# A helical minibinder against an archaeal PPC domain

The target was a PPC domain-containing protein from Candidatus Thermoplasmatota.

Target sequence: MSFLGSVRAIALRLSPGQDLLRSIEGAAEARGIRTAFLMGIGGLRVGRLGVFDGKGYTPKEIRPRGEGAVEIASLLGNITVKDGRPFAHVHAVLSNGVEVLAGHLLEGSEVWPTAEIVFLATQGEIGRVRDPELGYFRWDI

Starting binder, 65 residues: SDDDEEDDEGLTPEQRLKRAMMRQLRRTRQLFQQLLAERGGNDPDLQAMLAMAEAMLAMLEAQAQ

A model of the two together, with the target as the first chain:
């Protein structure tokens, strides 16, 4: 079985008002994507992240400081199968120009004015492998 | 010059997208490195994101060869 597998890039654009996390999972399901990396950029009307505080993960919210959007400075994650359906595990760095919040993407993050997502989809299952430079476990690709 | 300039006109839309992703991931890696440096290198969410960005870059660079 190939360790790396072949990879396809599949892009989509999300509309205002969509929940970012649920729309990523829905798009993966609609397109038959069961294993993938993903990345994205765009804006949010409100961002919700789970942030580790030394004891556990606490939900935190970030909102625009003016008329703009919360900027998705970075959005990185993966798609795996959970209970027979695509499940997204996504981290983000969000900014409103004054605050920067990093953490695990939660439901309730509302797209505005748009978000662009690209999946790097594989045909095989994604496992985990130790990063040779950092010792951190990551996807087996 | 390198082979990338000769390949631009022959690239499929998917190949162009992968190249754009690599450029964005390199910028993102630099951002995470800067943020980690500002925080003394001890932010597990940023460490995980940096590692993920590097894994995605390695995968795309292998495909580009």
């Amino acid at each position: 079985m190939s360790f790396l597998g072949s990879v396809r890039a599949i892009a989509l654009r999300l509309s205002p008002g969509q929940d970012l996390l649920r729309s990523i999972e829905g798009a993966a399901e609609a397109r038959g994507i069961r294993t993938a990396f993903l990345m994205g950029i765009g804006g949010l009307r409100v961002g919700r992240l789970g942030v580790f505080d030394g004891k556990g993960y606490t939900p935190k919210e970030i909102r625009p400081r003016g008329e703009g959007a919360v900027e998705i400075a970075s959005l990185l994650g993966n798609i795996t199968v959970k209970d027979g359906r695509p499940f997204a595990h996504v981290h983000a760095v969000l900014s409103n120009g004054v605050e920067v919040l990093a953490g695990h993407l939660l439901e309730g993050s509302e797209v505005w004015p748009t978000a662009e997502i690209v999946f790097l989809a594989t045909q095989g299952e994604i496992g985990r492998v130790r990063d040779p430079e950092l010792g951190y476990f990551r996807w087996d690709i | 010059s390198d082979d990338d300039e000769e390949d631009d006109e022959g690239l499929t839309p998917e190949q162009r997208l992968k190249r754009a992703m690599m450029r964005q991931l390199r910028r993102t890696r630099q951002l995470f490195q800067q943020l980690l440096a500002e925080r003394g290198g001890n932010d597990p969410d940023l460490q995980a994101m940096l590692a993920m960005a590097e894994a995605m870059l390695a995968m795309l660079e292998a495909q580009a060869q």

The site lay mostly on the target's β-strands, which presented nonpolar side chains such as Ala9, Phe37, Met39, Leu76, Val93, Val118 and Leu120, along with the polar Ser74 and His91. The binder laid two helices across this surface.

All structures were computed rather than measured, as was every verdict on whether a substitution strengthened, weakened or maintained binding. Each mutant was made from the incumbent, the best design up to that point, and compared with it.

## 1. M59R

The helix 2 substitution M59R ranked lower than the starting design and was dropped. The binder's Met59 had rested against the target's Val7, Phe37 and Leu120, whereas the mutant could not be placed reliably. Putting a charge among these nonpolar groups was probably costly.

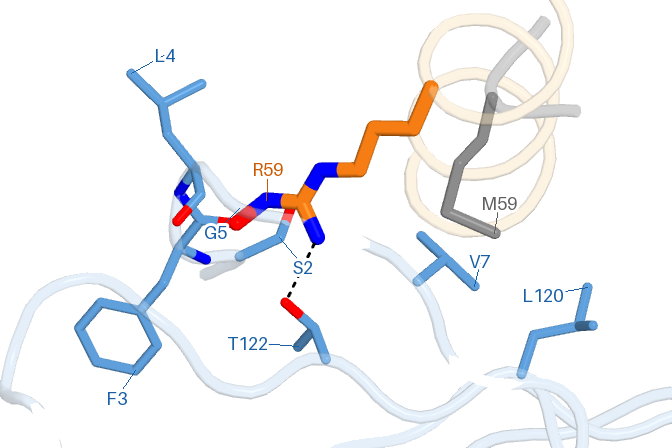
M59R is shown near target residues including Val7 and Leu120, with the old side chain in gray, the new one in orange and the target's residues in blue. Dashes in these pictures mark polar contacts in a single prediction; the text follows the consensus of the predictions, so the two can differ.

## 2. E54R

E54R, in helix 2, was predicted to be neutral, and the incumbent stood. Neither glutamate nor arginine made a persistent contact with the target, which may be why reversing the charge mattered so little.

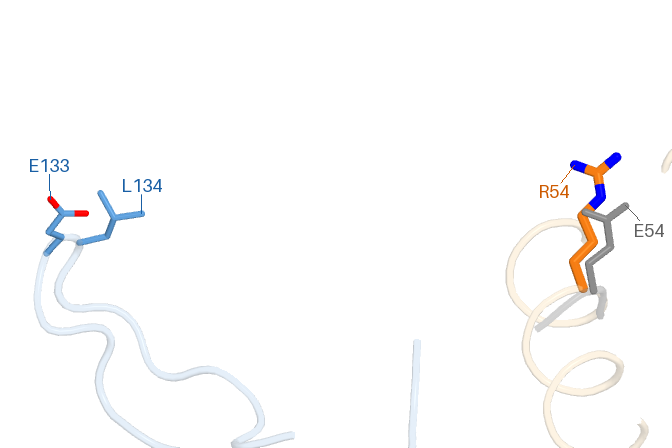
E54R is shown with the target's Glu133 and Leu134.

## 3. E54K

The E54K mutant scored about level with the incumbent and was not retained. Lysine also found no lasting partner. Contacts appeared elsewhere, between binder Glu14 and target Arg8 and between binder Met59 and target Trp139, but brought no evident advantage.

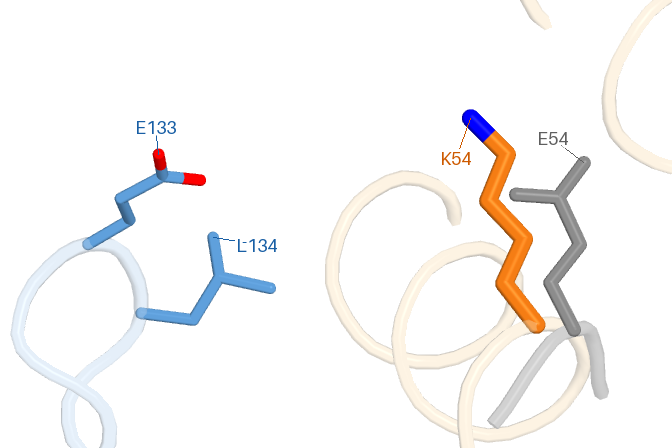
E54K is shown with the target's Glu133 and Leu134.

## 4. A48N

A48N, in helix 2, left the ranking essentially unchanged, so alanine stayed. Ala48 had leaned on the target's Tyr136, while asparagine only grazed the target's His91. Binder Glu14 also gained a salt bridge to target Arg8. Either these differences were minor or they offset one another.

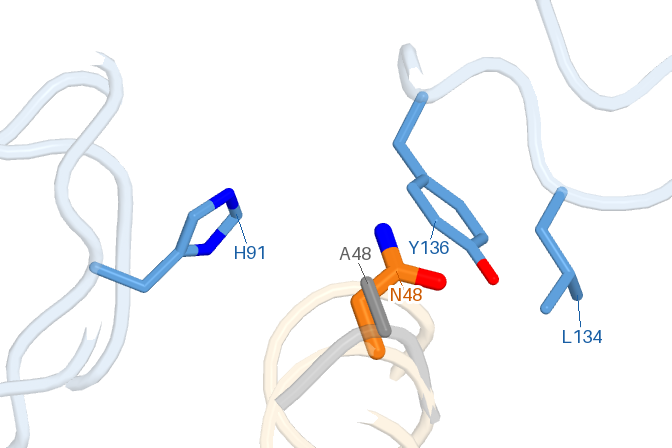
A48N is shown with the target's His91, Leu134 and Tyr136.

## 5. M21A

The helix 1 mutant M21A ranked higher and became the incumbent. Methionine had reached the target's Met39, Val118 and Leu120, of which alanine kept only Met39. However, binder Glu14 now met target Arg8, binder Leu17 met target Ala11, and binder Gln63 formed a hydrogen bond to the backbone of target Val7. The smaller side chain may have let the helices settle more favorably, so that giving up local contacts allowed others to form.

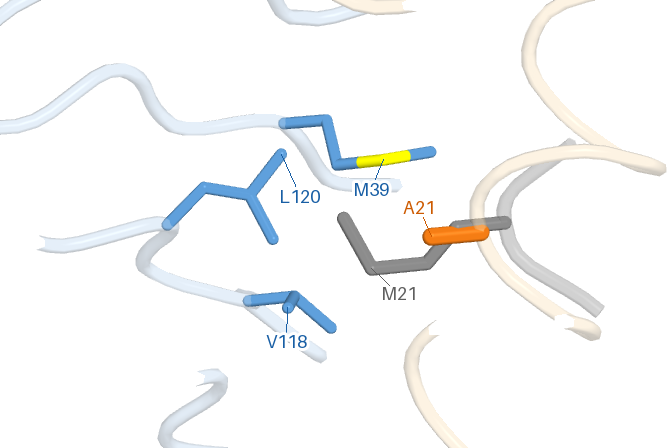
M21A is shown with the target's Met39, Val118 and Leu120.

## 6. L17F

L17F, in helix 1, was predicted to be deleterious and was discarded. Leucine had nestled among the target's Ala9, Ala11 and Val118, but with phenylalanine the binder's position became uncertain. As both residues are hydrophobic, the result suggested that shape also mattered and that a rigid ring fitted poorly.

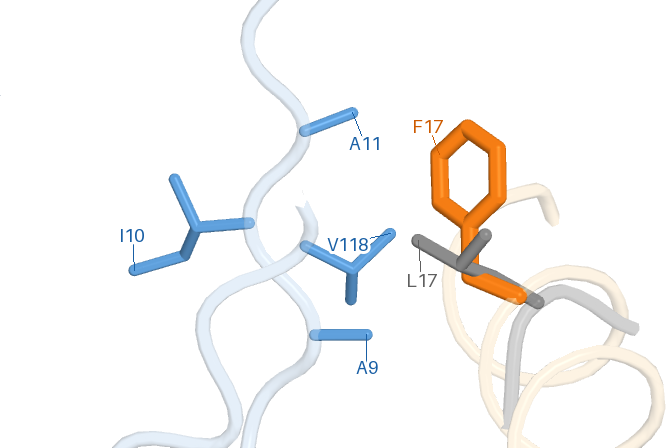
L17F is shown with the target's Ala9, Ile10, Ala11 and Val118.

## 7. A55M

With A55M in helix 2, the design scored above the incumbent, and the substitution was carried forward alongside M21A. Alanine had scarcely reached the target's Phe37, whereas methionine lay against it. Binder Pro44 also gained a contact with target Phe52. A flexible, sulfur-containing side chain suits an aromatic neighbor, and here it plausibly filled space that alanine had left open.

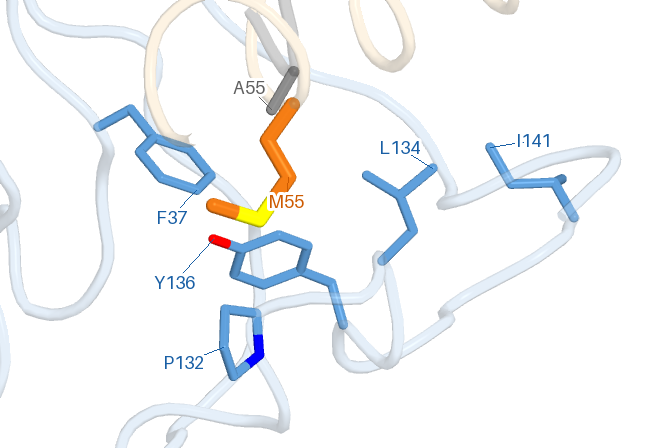
A55M is shown with target residues including Phe37, Leu134 and Tyr136.

## 8. R39W

R39W, in helix 1, ranked lower, and arginine was kept. Arg39 had made a hydrogen bond to the backbone of target Val100, while tryptophan made no consistent contact. Binder Asp45 also lost touch with target Ala102. New contacts from binder Gln47 to target Leu134, and from binder Ala48 and Ala51 to target Tyr136, apparently did not make up for these losses.

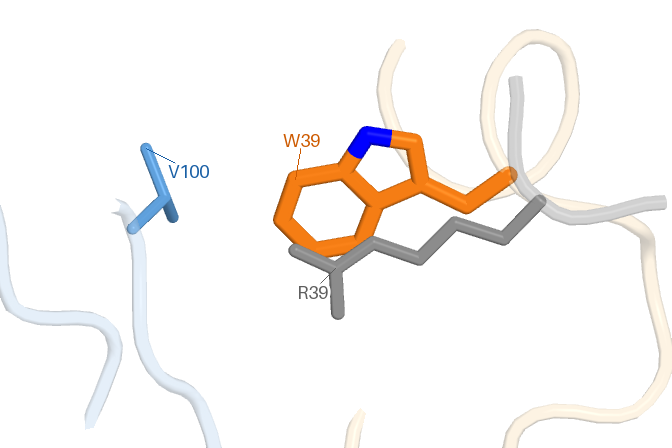
R39W is shown with the target's Val100.

## 9. L17K

The L17K mutant scored far below the incumbent and was set aside. Leucine had been in contact with the target's Ala9, Ile10, Ala11 and Val118, and the lysine version yielded no dependable binding arrangement. This nonpolar patch probably offered a charged amine nothing in exchange for the water it would have to shed.

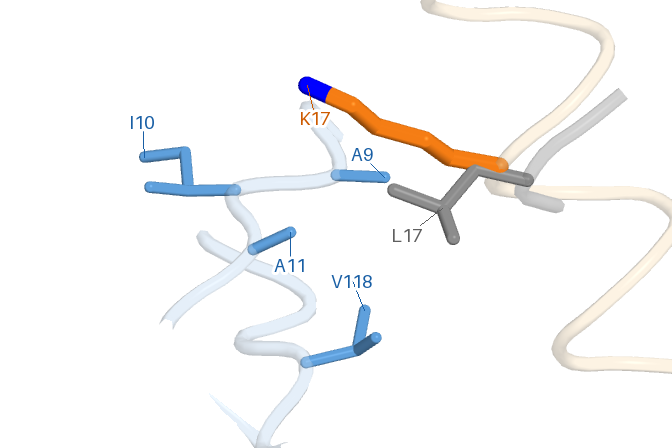
L17K is shown with the target's Ala9, Ile10, Ala11 and Val118.

## 10. E14R

E14R, in helix 1, was predicted to be strongly deleterious and was rejected. Glutamate had lain against the target's Arg8 and Ala9 and formed a hydrogen bond to the Ala9 backbone. The mutant complex was too uncertain to interpret. Arginine's side chain cannot replace a carboxylate as a hydrogen-bond acceptor, and it may also have been repelled by target Arg8.

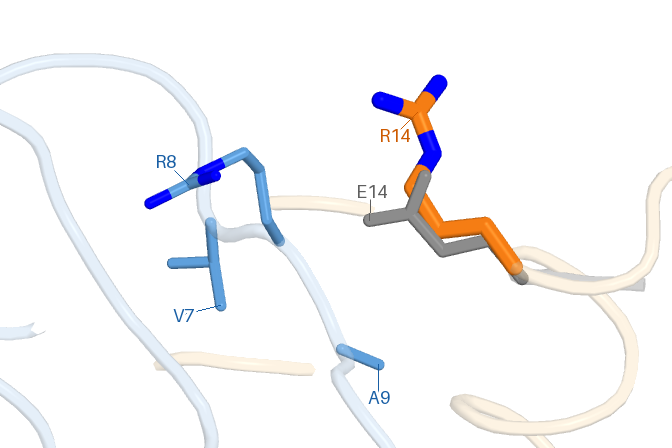
E14R is shown with the target's Val7, Arg8 and Ala9.

## 11. L17S

L17S ranked much lower, leaving the incumbent in place. No trustworthy model of the complex emerged, and the short, polar serine presumably could not cover the target's Ala9, Ile10, Ala11 and Val118 as leucine had. Together with the phenylalanine and lysine results, this pointed to a need for a medium-sized aliphatic side chain.

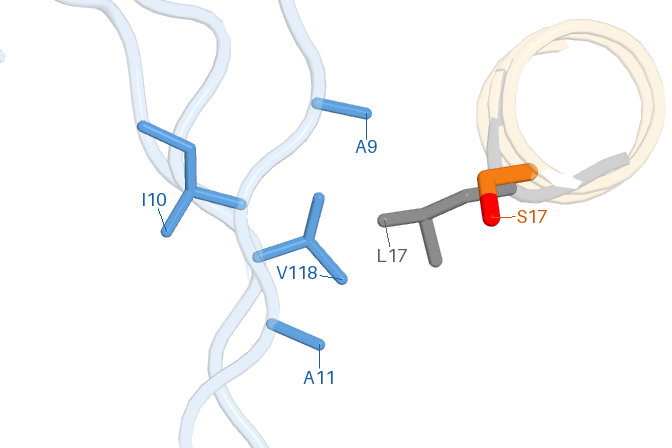
L17S is shown with the target's Ala9, Ile10, Ala11 and Val118.

## 12. L25V

The helix 1 substitution L25V scored far below the incumbent and was not kept. Leu25 had pressed against the target's Met39, but valine left the binding mode unresolved. That contact alone hardly explained so large an effect, although valine's shorter reach and weaker preference for helices could both have contributed.

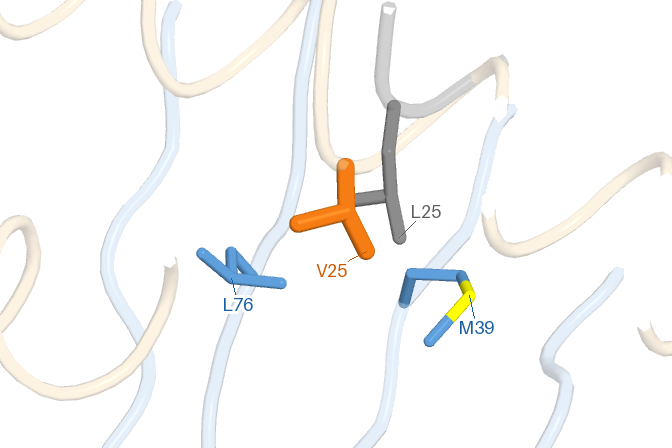
L25V is shown with the target's Met39 and Leu76.

## 13. A21Y

A21Y was predicted to be highly deleterious, so Ala21 remained. Alanine had sat against the target's Met39, whereas the tyrosine mutant had no well-defined position on the target. Since methionine had also ranked lower than alanine, the simplest inference was that this spot had little room for bulk.

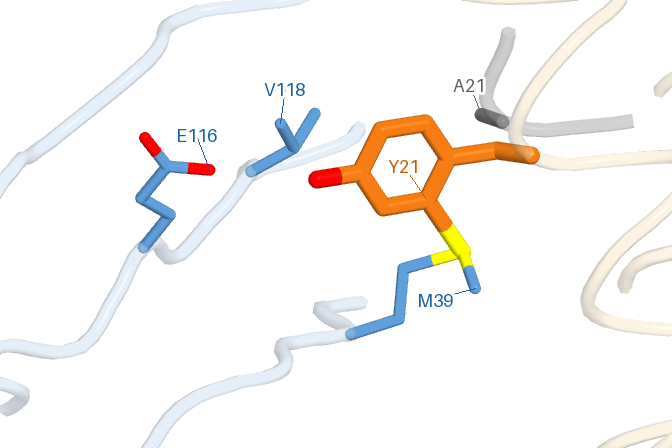
A21Y is shown with the target's Met39, Glu116 and Val118.

## 14. M59Q

The M59Q mutant ranked lower and was dropped. In the incumbent, Met59 touched the target's Leu4, Val7, Phe37 and Leu120, but glutamine retained only Leu4 and Phe37. Along the same helix, binder Asp45, Met49 and Met56 lost contact with target Ala102, Ser74 and Met39, respectively. Glutamine is close to methionine in size, so polarity seemed the likely problem, as it had with arginine.

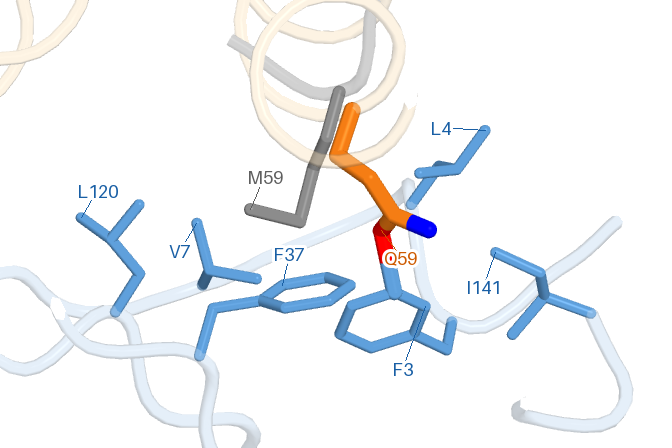
M59Q is shown with target residues including Leu4, Val7, Phe37 and Leu120.

## 15. T28D

T28D, in helix 1, scored far above the incumbent and joined M21A and A55M. Threonine had only brushed the target's Ser74 and Leu76, whereas aspartate formed a hydrogen bond with Ser74. Elsewhere, binder Lys18 gained packing against target Val7 while binder Gln63 lost it, and binder Met56 parted from target Leu38. The improvement probably came from giving a good acceptor to a polar residue on an otherwise largely hydrophobic surface.

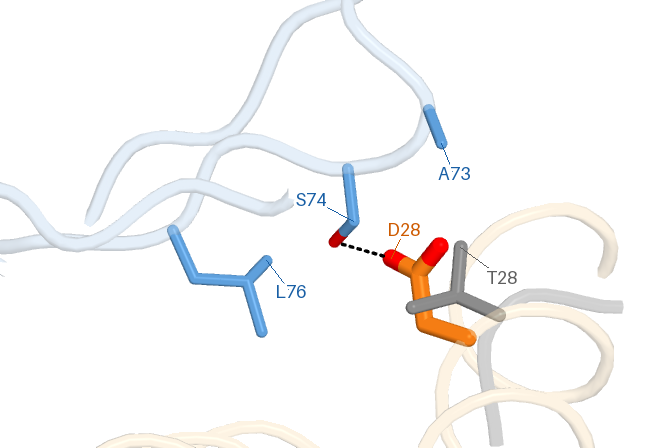
T28D is shown with the target's Ala73, Ser74 and Leu76.

## 16. Q33R

Q33R, in helix 1, was predicted to be neutral and was not adopted. Neither side chain engaged the target in a sustained way, consistent with a position outside the interface.

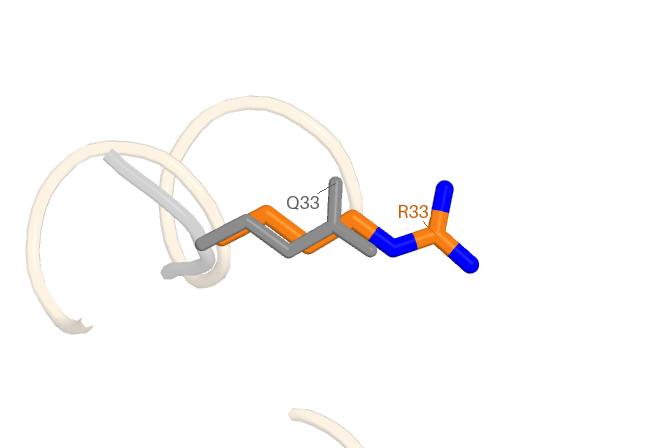
Q33R is shown with no target residue near enough to be drawn.

## 17. D45N

The helix 2 mutant D45N ranked about even with the incumbent, which was retained. Both residues formed a hydrogen bond to the backbone of target Phe52 and touched the target's Ala102 and Gly103. Asparagine lost the hydrogen bond to target His104 but added packing against Phe52. The negative charge therefore appeared dispensable.

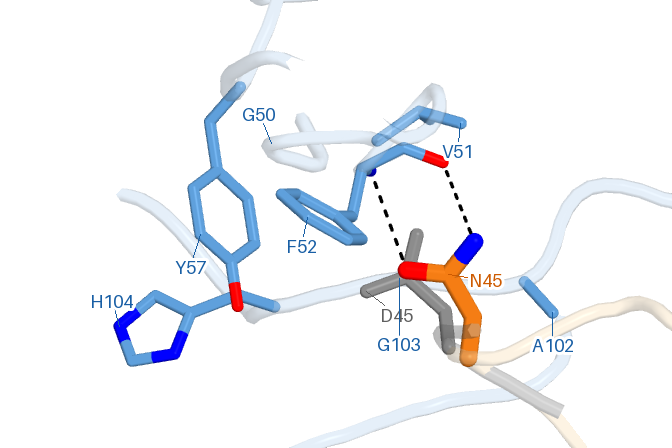
D45N is shown with target residues including Phe52, Ala102, Gly103 and His104.

## The resulting design

The best design combined M21A, A55M and T28D. It ranked far higher than the starting binder, and its interface was predicted with confidence.

Final sequence: SDDDEEDDEGLTPEQRLKRAAMRQLRRDRQLFQQLLAERGGNDPDLQAMLAMAEMMLAMLEAQAQ

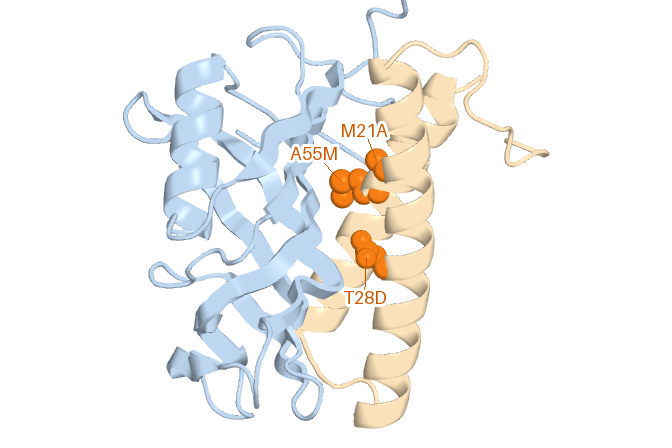
The whole final complex is shown with the target in pale blue, the binder in pale orange and the side chains changed by M21A, T28D and A55M as orange spheres.

## What the target wanted from a binder

The predictions favored a closely fitted hydrophobic face with a few well-placed polar groups. On binder helix 1, this meant leucine at position 17 against the target's Ala9 and Val118, and a small alanine at 21 and leucine at 25 against target Met39. On helix 2, methionine at 55 suited target Phe37, and methionine at 59 suited the target's Val7, Phe37 and Leu120. Binder Phe32, Met49, Met52 and Met56 covered the area around target Leu76, though no alternatives were tested there.

The favored polar residues were aspartate at 28 for target Ser74, glutamate at 14 for the backbone of target Ala9, and arginine at 39 for the backbone of target Val100. Binder position 45 accepted either aspartate or asparagine, and the substitutions tried at 33, 48 and 54 made little difference.

The predictions argued against bulk at binder position 21, an aromatic ring at 17, polar or charged side chains at 17 and 59, valine at 25, charge reversal at 14 and tryptophan at 39. Size and chemical fit were better guides to predicted binding than added contact alone.